# A minibinder against an actinomycete single-stranded DNA-binding protein

The target was a single-stranded DNA-binding protein from Actinomycetes, possibly one domain of it. The site lay across several β-strands and adjoining loops, which a 92-residue minibinder approached with a strand, a helix and loops of its own.

Target sequence: MIFNFTIEGNIAAEPRLGRTKNGHLVCAIRLLHNTRYRNAQGAWVEGRTVAVDVTCWRDLAERVAALHKGDTVIAELAEDLMIDTSGRYPTLTGTARTLALSMRWHGATSHRHAPAQADAHHHEIAVTGGYPTGQPTPDEIAEAQAAQMAPVA

Starting binder: QDPDRGLIIMRLQFGKGFQVVEFVADDDDQKASLFVYNDDDDDDDDDDEFEELVKKFEKKFRKLKKSPNPEDLLEVFIDIIQLVIDFRKKNQ

The predicted pose of the binder on its target:
Amino acid sequence: MIFNFTIEGNIAAEPRLGRTKNGHLVCAIRLLHNTRYRNAQGAWVEGRTVAVDVTCWRDLAERVAALHKGDTVIAELAEDLMIDTSGRYPTLTGTARTLALSMRWHGATSHRHAPAQADAHHHEIAVTGGYPTGQPTPDEIAEAQAAQMAPVA
Amino acid sequence: QDPDRGLIIMRLQFGKGFQVVEFVADDDDQKASLFVYNDDDDDDDDDDEFEELVKKFEKKFRKLKKSPNPEDLLEVFIDIIQLVIDFRKKNQ
Repeated sequence: MIFNFTIEGNIAAEPRLGRTKNGHLVCAIRLLHNTRYRNAQGAWVEGRTVAVDVTCWRDLAERVAALHKGDTVIAELAEDLMIDTSGRYPTLTGTARTLALSMRWHGATSHRHAPAQADAHHHEIAVTGGYPTGQPTPDEIAEAQAAQMAPVA
Repeated sequence: QDPDRGLIIMRLQFGKGFQVVEFVADDDDQKASLFVYNDDDDDDDDDDEFEELVKKFEKKFRKLKKSPNPEDLLEVFIDIIQLVIDFRKKNQ
């Protein structure tokens, strides 16, 4: 079974580019999917918010690090998708297969040649316990996502 | 301008394109649609498991009768994701 999940959301904070203990390039992004609806009186009311904690790897991580808080993106997540409904906001976590800028509300500029690393801050992602594979592990993903909560200098 | 507003677009795809379920929600239009596509080129046991999963999706989707609000859309969306995760665990 192939599971594909795609959601549009706004980047909630500057992307956090870093490296794992094994030297893998990783970028952590939080997306917010906000909703609104008309109530019985015809007024617009804020609906539910879903948080999506996205982990990007390798070349995708470097490119996504150039995005900014407030950018609207469409994320396609991999089959490692998890959901936590225990908190006030449902939170999805997963690895990005890809990210695309959404031009639904704002234009975008394409760059055929990737610019030098953007002004995004990157922090060393907390060292994970020496995983030997070339693929990220659940613990590396969790630590990369947890680094999203670290203070930005 | 309010860059924090977003539209939910969710697509769930099973198999290699022969068995597809799409849930599409648009909170601006208060609409959701469940689309089921099943091309029976290979009649095997996966068809039975797919049909069982589709029945569960249809049961959840039936809660969204007419013009559902975004709260109800997200509730069904979360339920469907949990069903997919549970199904994946059972069939690995």

All structures and outcomes reflect a computational view of the interface, not laboratory measurement. Each mutant was built on the best design so far, called the baseline. Mutated residues belong to the binder, and the partners they touch to the target.

## The N-terminal loop and first strand

The first mutant combined Arg5Gly, where the loop arginine lay near the like-charged Arg36, with Ile81Leu, where the helix isoleucine rested on Phe5, Ile83 and Leu92. Predicted binding strength grew greatly, and this became the baseline. Gly5 formed a backbone hydrogen bond with Asn34, and Leu81 exchanged Phe5 for Phe3. Relief of charge repulsion plausibly helped, although neither mutation was tested alone.

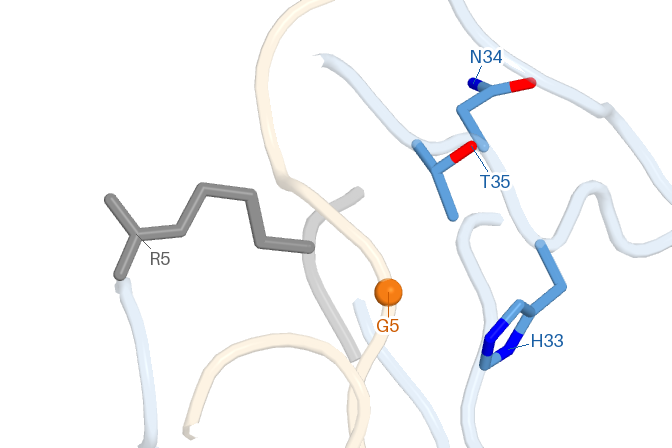
Arg5Gly near target His33, Asn34 and Thr35, with the old binder laid onto the new pose, the old side chain gray, the new residue orange and the target blue. Dashes in these pictures mark polar contacts in a single prediction; the text goes by what most predictions agree on, which may be fewer bonds.

Asp4Asn removed a salt bridge to Arg36, while Ile8Met changed a strand residue touching Ile7 and His33. With both made, the binder was predicted to grip more tightly, and they joined the baseline. Asn4 lay against Thr35 and hydrogen-bonded to the Arg36 backbone, Met8 kept the same partners, and binder Leu81 gained Phe5. An amide may suit this exposed backbone better than a carboxylate.

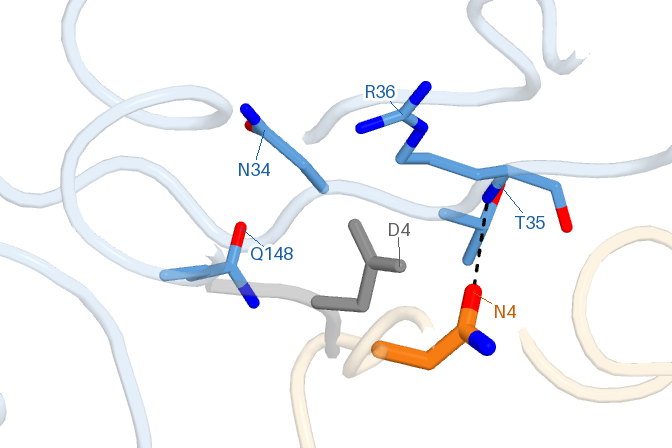
Asp4Asn beside target Asn34, Thr35 and Arg36.

Leu7Ile altered a residue that paired with Glu8 and touched Ile74, and Ile85Leu one resting on Met82 and Ile83. The modelled interaction kept about its former strength, so the baseline stood. Ile7 lost its packing but retained its backbone hydrogen bonds, which perhaps mattered more. Leu85 kept both partners.

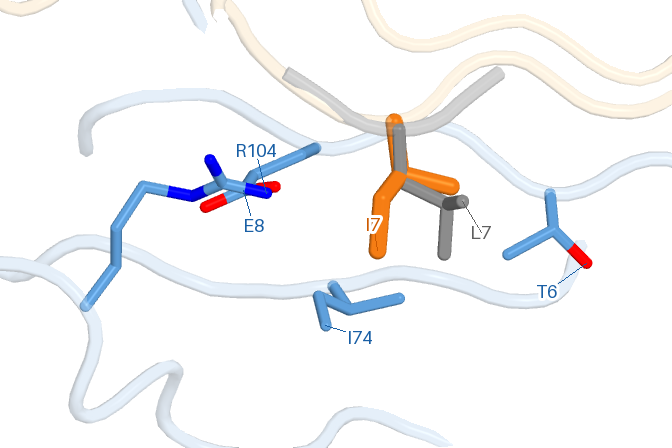
Leu7Ile with target Thr6, Glu8 and Ile74.

## The second helix and the acidic loop

Leu74 nestled among His33, Thr35, Arg48, Thr49 and Val50, while Arg88 touched Met1 and bonded to the Glu79 backbone. With Leu74Asn and Arg88Val, computed affinity worsened sharply. Asn74 reached only Gly47 and Arg48, Val88 lay on Met1 and Phe3, and the pose shifted. A polar amide probably filled the leucine's niche poorly.

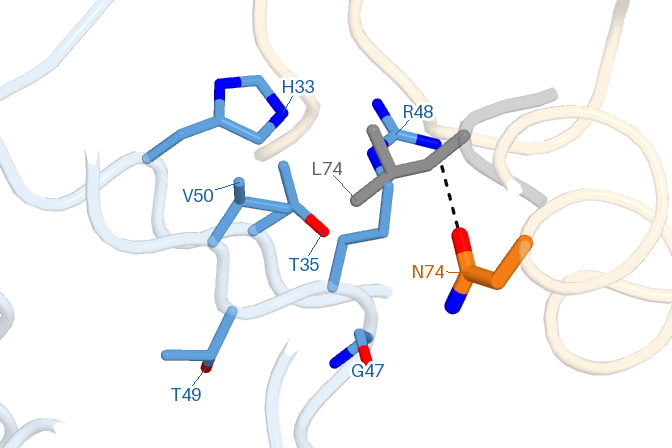
Leu74Asn among target His33, Thr35, Gly47, Arg48, Thr49 and Val50.

Asp27Gly removed a side chain hydrogen-bonded to His33, and Leu73Pro changed a helix position with no lasting target contact. Predicted binding strength shrank. Gly27 merely grazed Arg36 and Trp44, and Pro73 remained uninvolved. Either the lost bond or proline's tendency to disrupt helices could have been responsible.

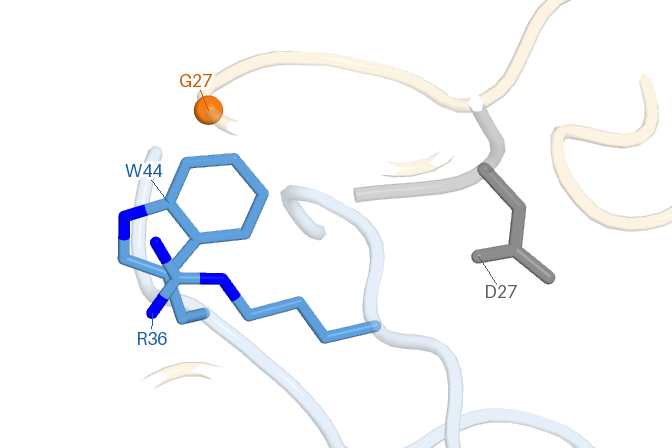
Asp27Gly near target Arg36 and Trp44, with the old binder laid onto the new pose.

Met10Ala shortened a strand residue lying on Phe3, and Asn69Ser changed a loop residue without a steady partner. The binder was expected to hold about as tightly as the baseline, which was retained. Ala10 touched Phe5 instead and Ser69 stayed free, suggesting that methionine's bulk was dispensable.

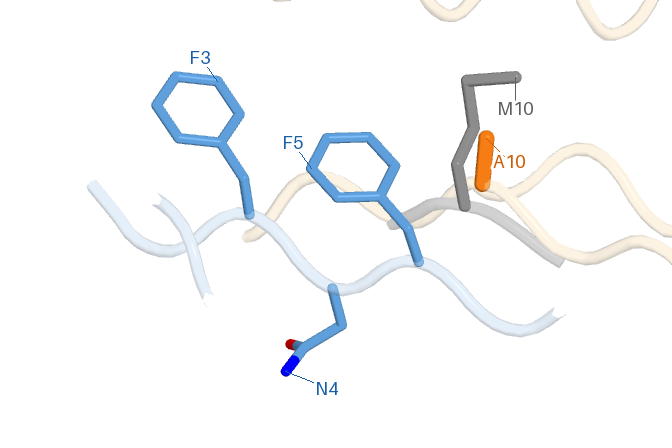
Ala10, from Met10Ala, beside target Phe3, Asn4 and Phe5.

Ala25Lys, at a position with no regular target contact, was paired with Leu74Asn, again replacing the leucine between His33 and Val50. The modelled interaction lost much of its strength. Lys25 hydrogen-bonded to His33, but Asn74 engaged only Arg48. Two large losses sharing Leu74Asn pointed to a need for nonpolar bulk there.

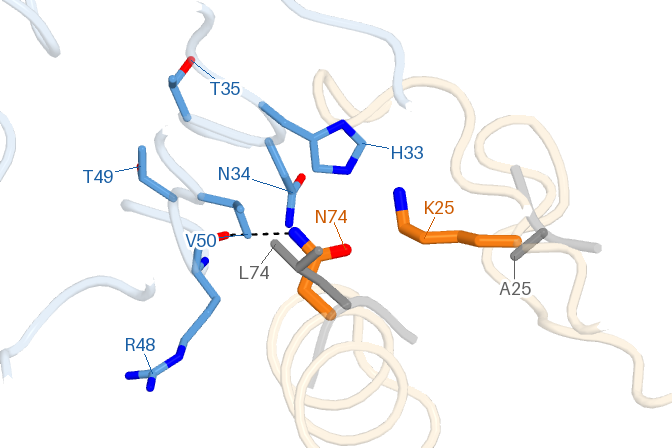
Leu74Asn and Ala25Lys with target His33, Thr35, Arg48 and Val50.

Asp27Glu and Asp28Glu lengthened two acids, the first bonded to His33, the second salt-bridged to Arg104 and touching Trp105. Predicted affinity worsened. Glu27 kept the hydrogen bond and met Thr35, but Glu28 only brushed Arg104. The charges were unchanged, so the extra length probably spoiled the fit.

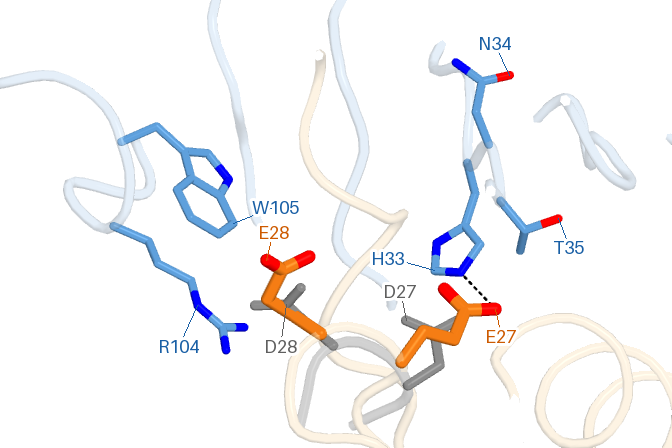
Asp28Glu and Asp27Glu near target His33, Thr35, Arg104 and Trp105.

## The loops and the hydrophobic face

Asn4Met replaced the amide bonded to the Arg36 backbone, and Glu71Ala trimmed a residue touching Tyr37, Gly47 and Arg48. Computed binding strength fell. Met4 made only glancing contacts, and Ala71 retained just Arg48. Methionine cannot reproduce the amide's hydrogen bonding, although the lost packing at position 71 may also have counted.

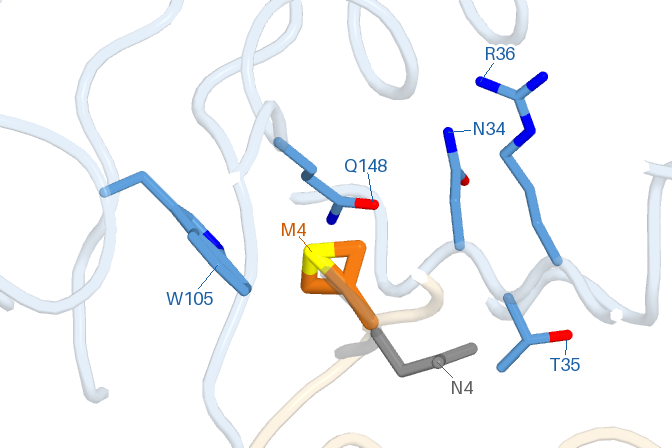
Asn4Met near target Asn34, Thr35, Arg36 and Trp105.

Gly6His added a side chain where glycine had skimmed Glu8, His33 and Arg104, while Leu81Phe enlarged a residue seated on Phe3, Phe5 and Leu92. The binder was predicted to grip more loosely. His6 met Glu8, Arg104 and Trp105, and Phe81 left Phe3 while gaining target Leu81, Met82 and Ile83. The loop's backbone-directed bonds to target Asn34 and Arg36 disappeared, so the added bulk may have displaced it.

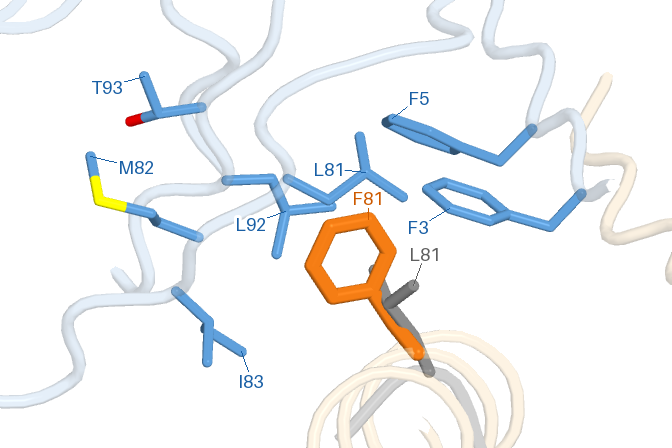
Leu81Phe among target Phe3, Phe5, Leu81, Met82, Ile83 and Leu92.

Leu12Lys and Phe77Leu changed residues lying on Met1 and Phe3, and on Phe5, respectively. The modelled interaction weakened greatly. Lys12 kept only Phe3, while Leu77 still touched Phe5. A charge on this oily surface was a likely cost, as was losing the aromatic ring, but the two were not separated.

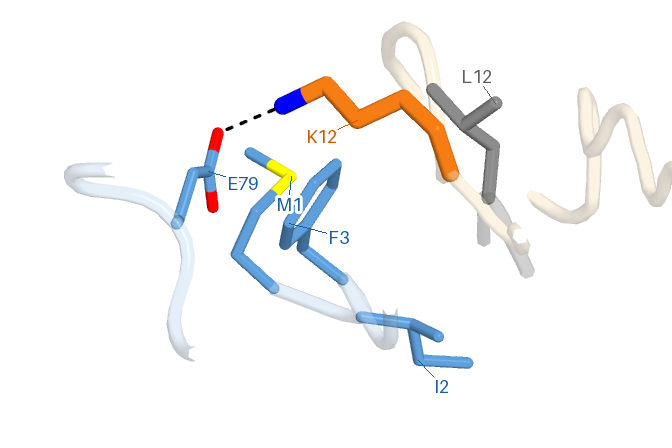
Leu12Lys beside target Met1, Ile2 and Phe3.

Pro3Trp replaced a contact with Trp105, and Glu71Arg reversed a charge beside Tyr37, Gly47 and Arg48. Predicted affinity dropped steeply. Trp3 moved to Tyr37, to which Arg71 also hydrogen-bonded. Arg71 remained against Arg48, so repulsion may have contributed, along with the loss of proline's rigidity.

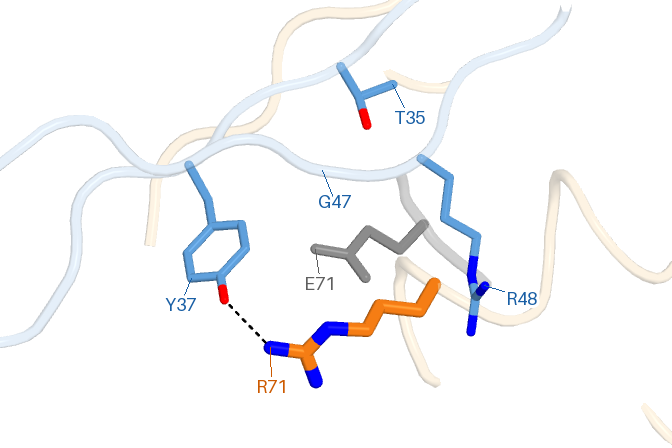
Glu71Arg with target Thr35, Tyr37, Gly47 and Arg48.

Gly5Asn altered the residue paired with the Asn34 backbone, and Leu7Ile again changed the one on Glu8 and Ile74. Expected binding strength shrank markedly. Asn5 bonded to His33 and Arg36 instead of Asn34, while Ile7 kept its strand pairing. Since Leu7Ile had been tolerated earlier, glycine's small size and flexibility were probably what the loop missed.

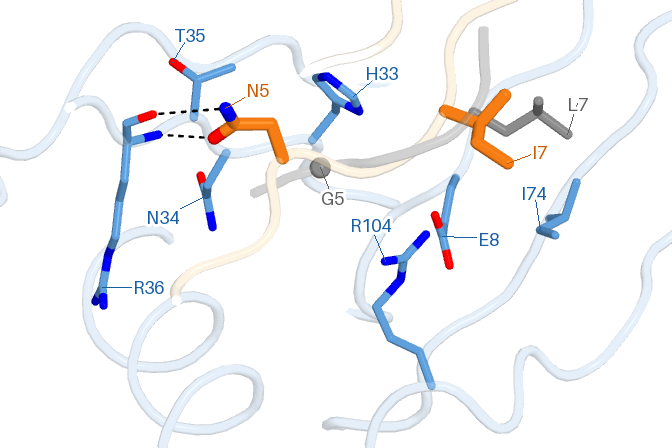
Leu7Ile and Gly5Asn near target Glu8, His33, Asn34, Arg36 and Ile74.

Asn4Lys and Gly5Glu put charges at the positions bonded to the Arg36 and Asn34 backbones. The binder was predicted to hold far more loosely. Both bonds vanished, and the new residues scarcely reached the target. Long, charged side chains seemed ill suited to such a close backbone approach.

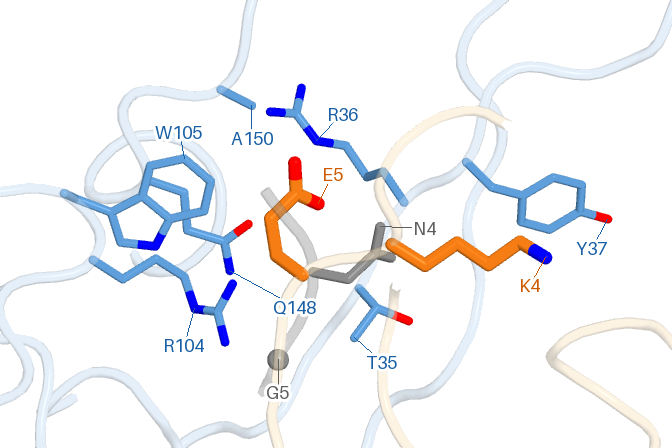
Asn4Lys and Gly5Glu near target Thr35, Arg36 and Tyr37.

## Around the target's first strand

Gln13His changed a residue paired with Ile2, and Arg88Ile one touching Met1 and Glu79. The computed interaction lost a great deal of strength. His13 preserved the pairing, while Ile88 gave up the Glu79 bond and settled on Met1 and Phe3. The salt bridge from binder Asp26 to Arg104 also disappeared, but the local contacts did not explain so large a loss.

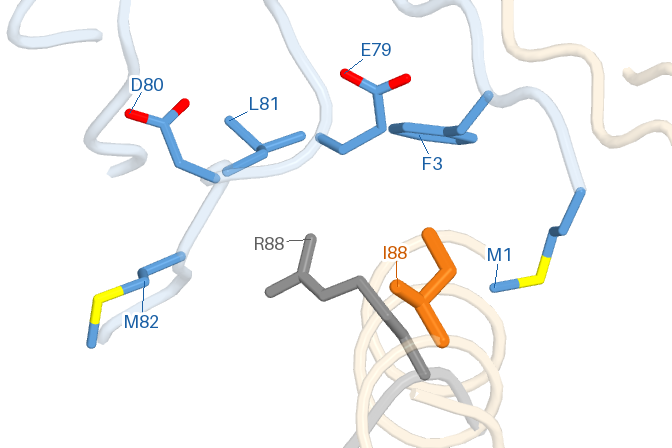
Arg88Ile beside target Met1, Phe3 and Glu79.

Leu7Ile, at the Glu8 and Ile74 contact, was next combined with Phe14Tyr, whose original ring lay on Met1. Predicted affinity was roughly maintained, and the baseline stayed. Ile7 again kept its backbone bonds and Tyr14 still touched Met1, so the added hydroxyl was apparently accommodated.

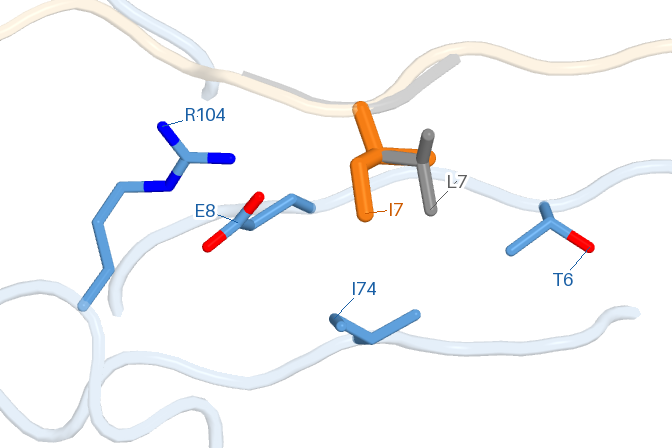
Leu7Ile with target Thr6, Glu8, Ile74 and Arg104.

Glu49Asp, in the first helix and without a stable partner, accompanied Arg88Val, at the Met1 and Glu79 contact. Modelled binding strength persisted, leaving the baseline unchanged. Asp49 remained unengaged, and Val88 lay on Met1 and Phe3. The Glu79 bond thus seemed dispensable, which further implicated Leu74Asn in the earlier mutant carrying Arg88Val.

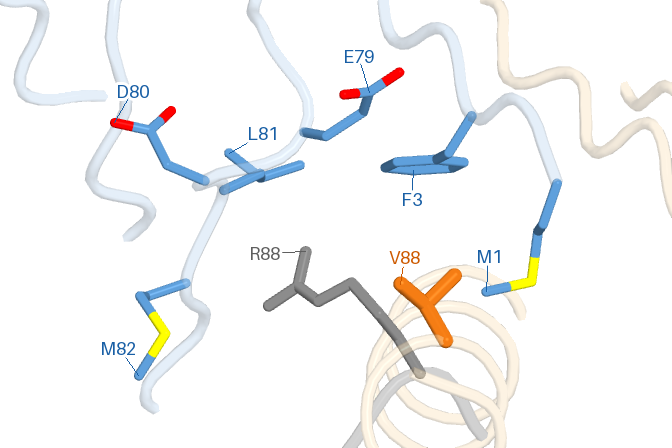
Arg88Val near target Met1, Phe3 and Glu79.

Asn4Met, at the Thr35 and Arg36 contact, was paired with Leu81Met, at the Phe3, Phe5 and Leu92 contact. The binder was expected to grip more loosely. Met4 touched Thr35 and Arg36 without hydrogen bonding, and Met81 exchanged Leu92 for target Leu81. Every replacement of Asn4 had lost that bond and fared worse, though always alongside another mutation.

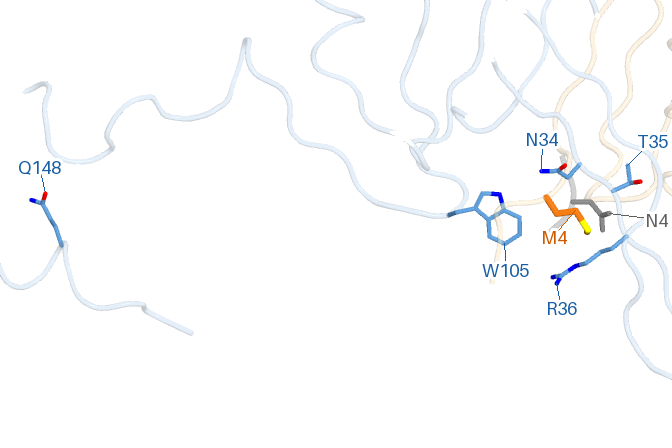
Asn4Met beside target Asn34, Thr35 and Arg36.

## What the target wants from a binder

The best design was the second mutant, carrying Asp4Asn, Arg5Gly, Ile8Met and Ile81Leu. It was predicted to bind far better than the starting design, with a confidently modelled interface.

Final binder: QDPNGGLMIMRLQFGKGFQVVEFVADDDDQKASLFVYNDDDDDDDDDDEFEELVKKFEKKFRKLKKSPNPEDLLEVFIDILQLVIDFRKKNQ

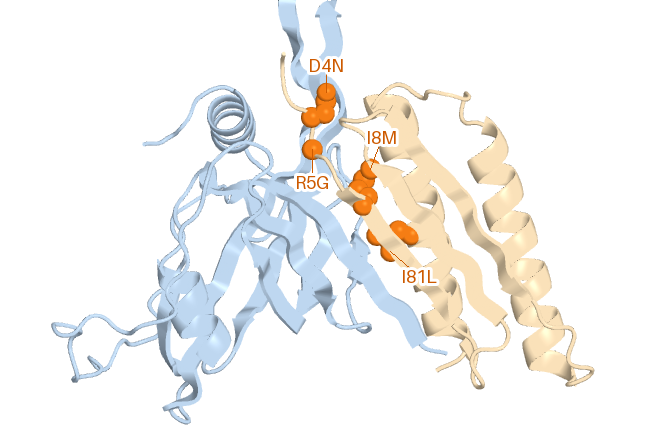
The final complex, with the target pale blue, the binder pale orange and side chains differing from the start shown as orange spheres.

The predictions favored a binder strand, spanning residues 7 to 13, paired along the target's strand from Ile2 to Glu8. Ahead of it, they favored a small amide at position 4 and glycine at position 5, bonded to the target's Arg36 and Asn34 backbones. Nonpolar binder residues carried the packing: Leu74 near target Val50, and Leu12, Phe77 and Leu81 over the surface formed by target Met1, Phe3, Phe5 and Leu92. Short acids at binder positions 27 and 28 suited target His33 and Arg104, and glutamate at 71 suited the surroundings of target Arg48.

Some substitutions were tolerated at binder positions 7, 10, 14, 85 and 88. As mutations always came in pairs, individual assignments remained inferences, but the predictions argued against bulk or charge in the N-terminal loop, polar residues at positions 12 and 74, longer acids at 27 and 28, and positive charge facing the target's arginines.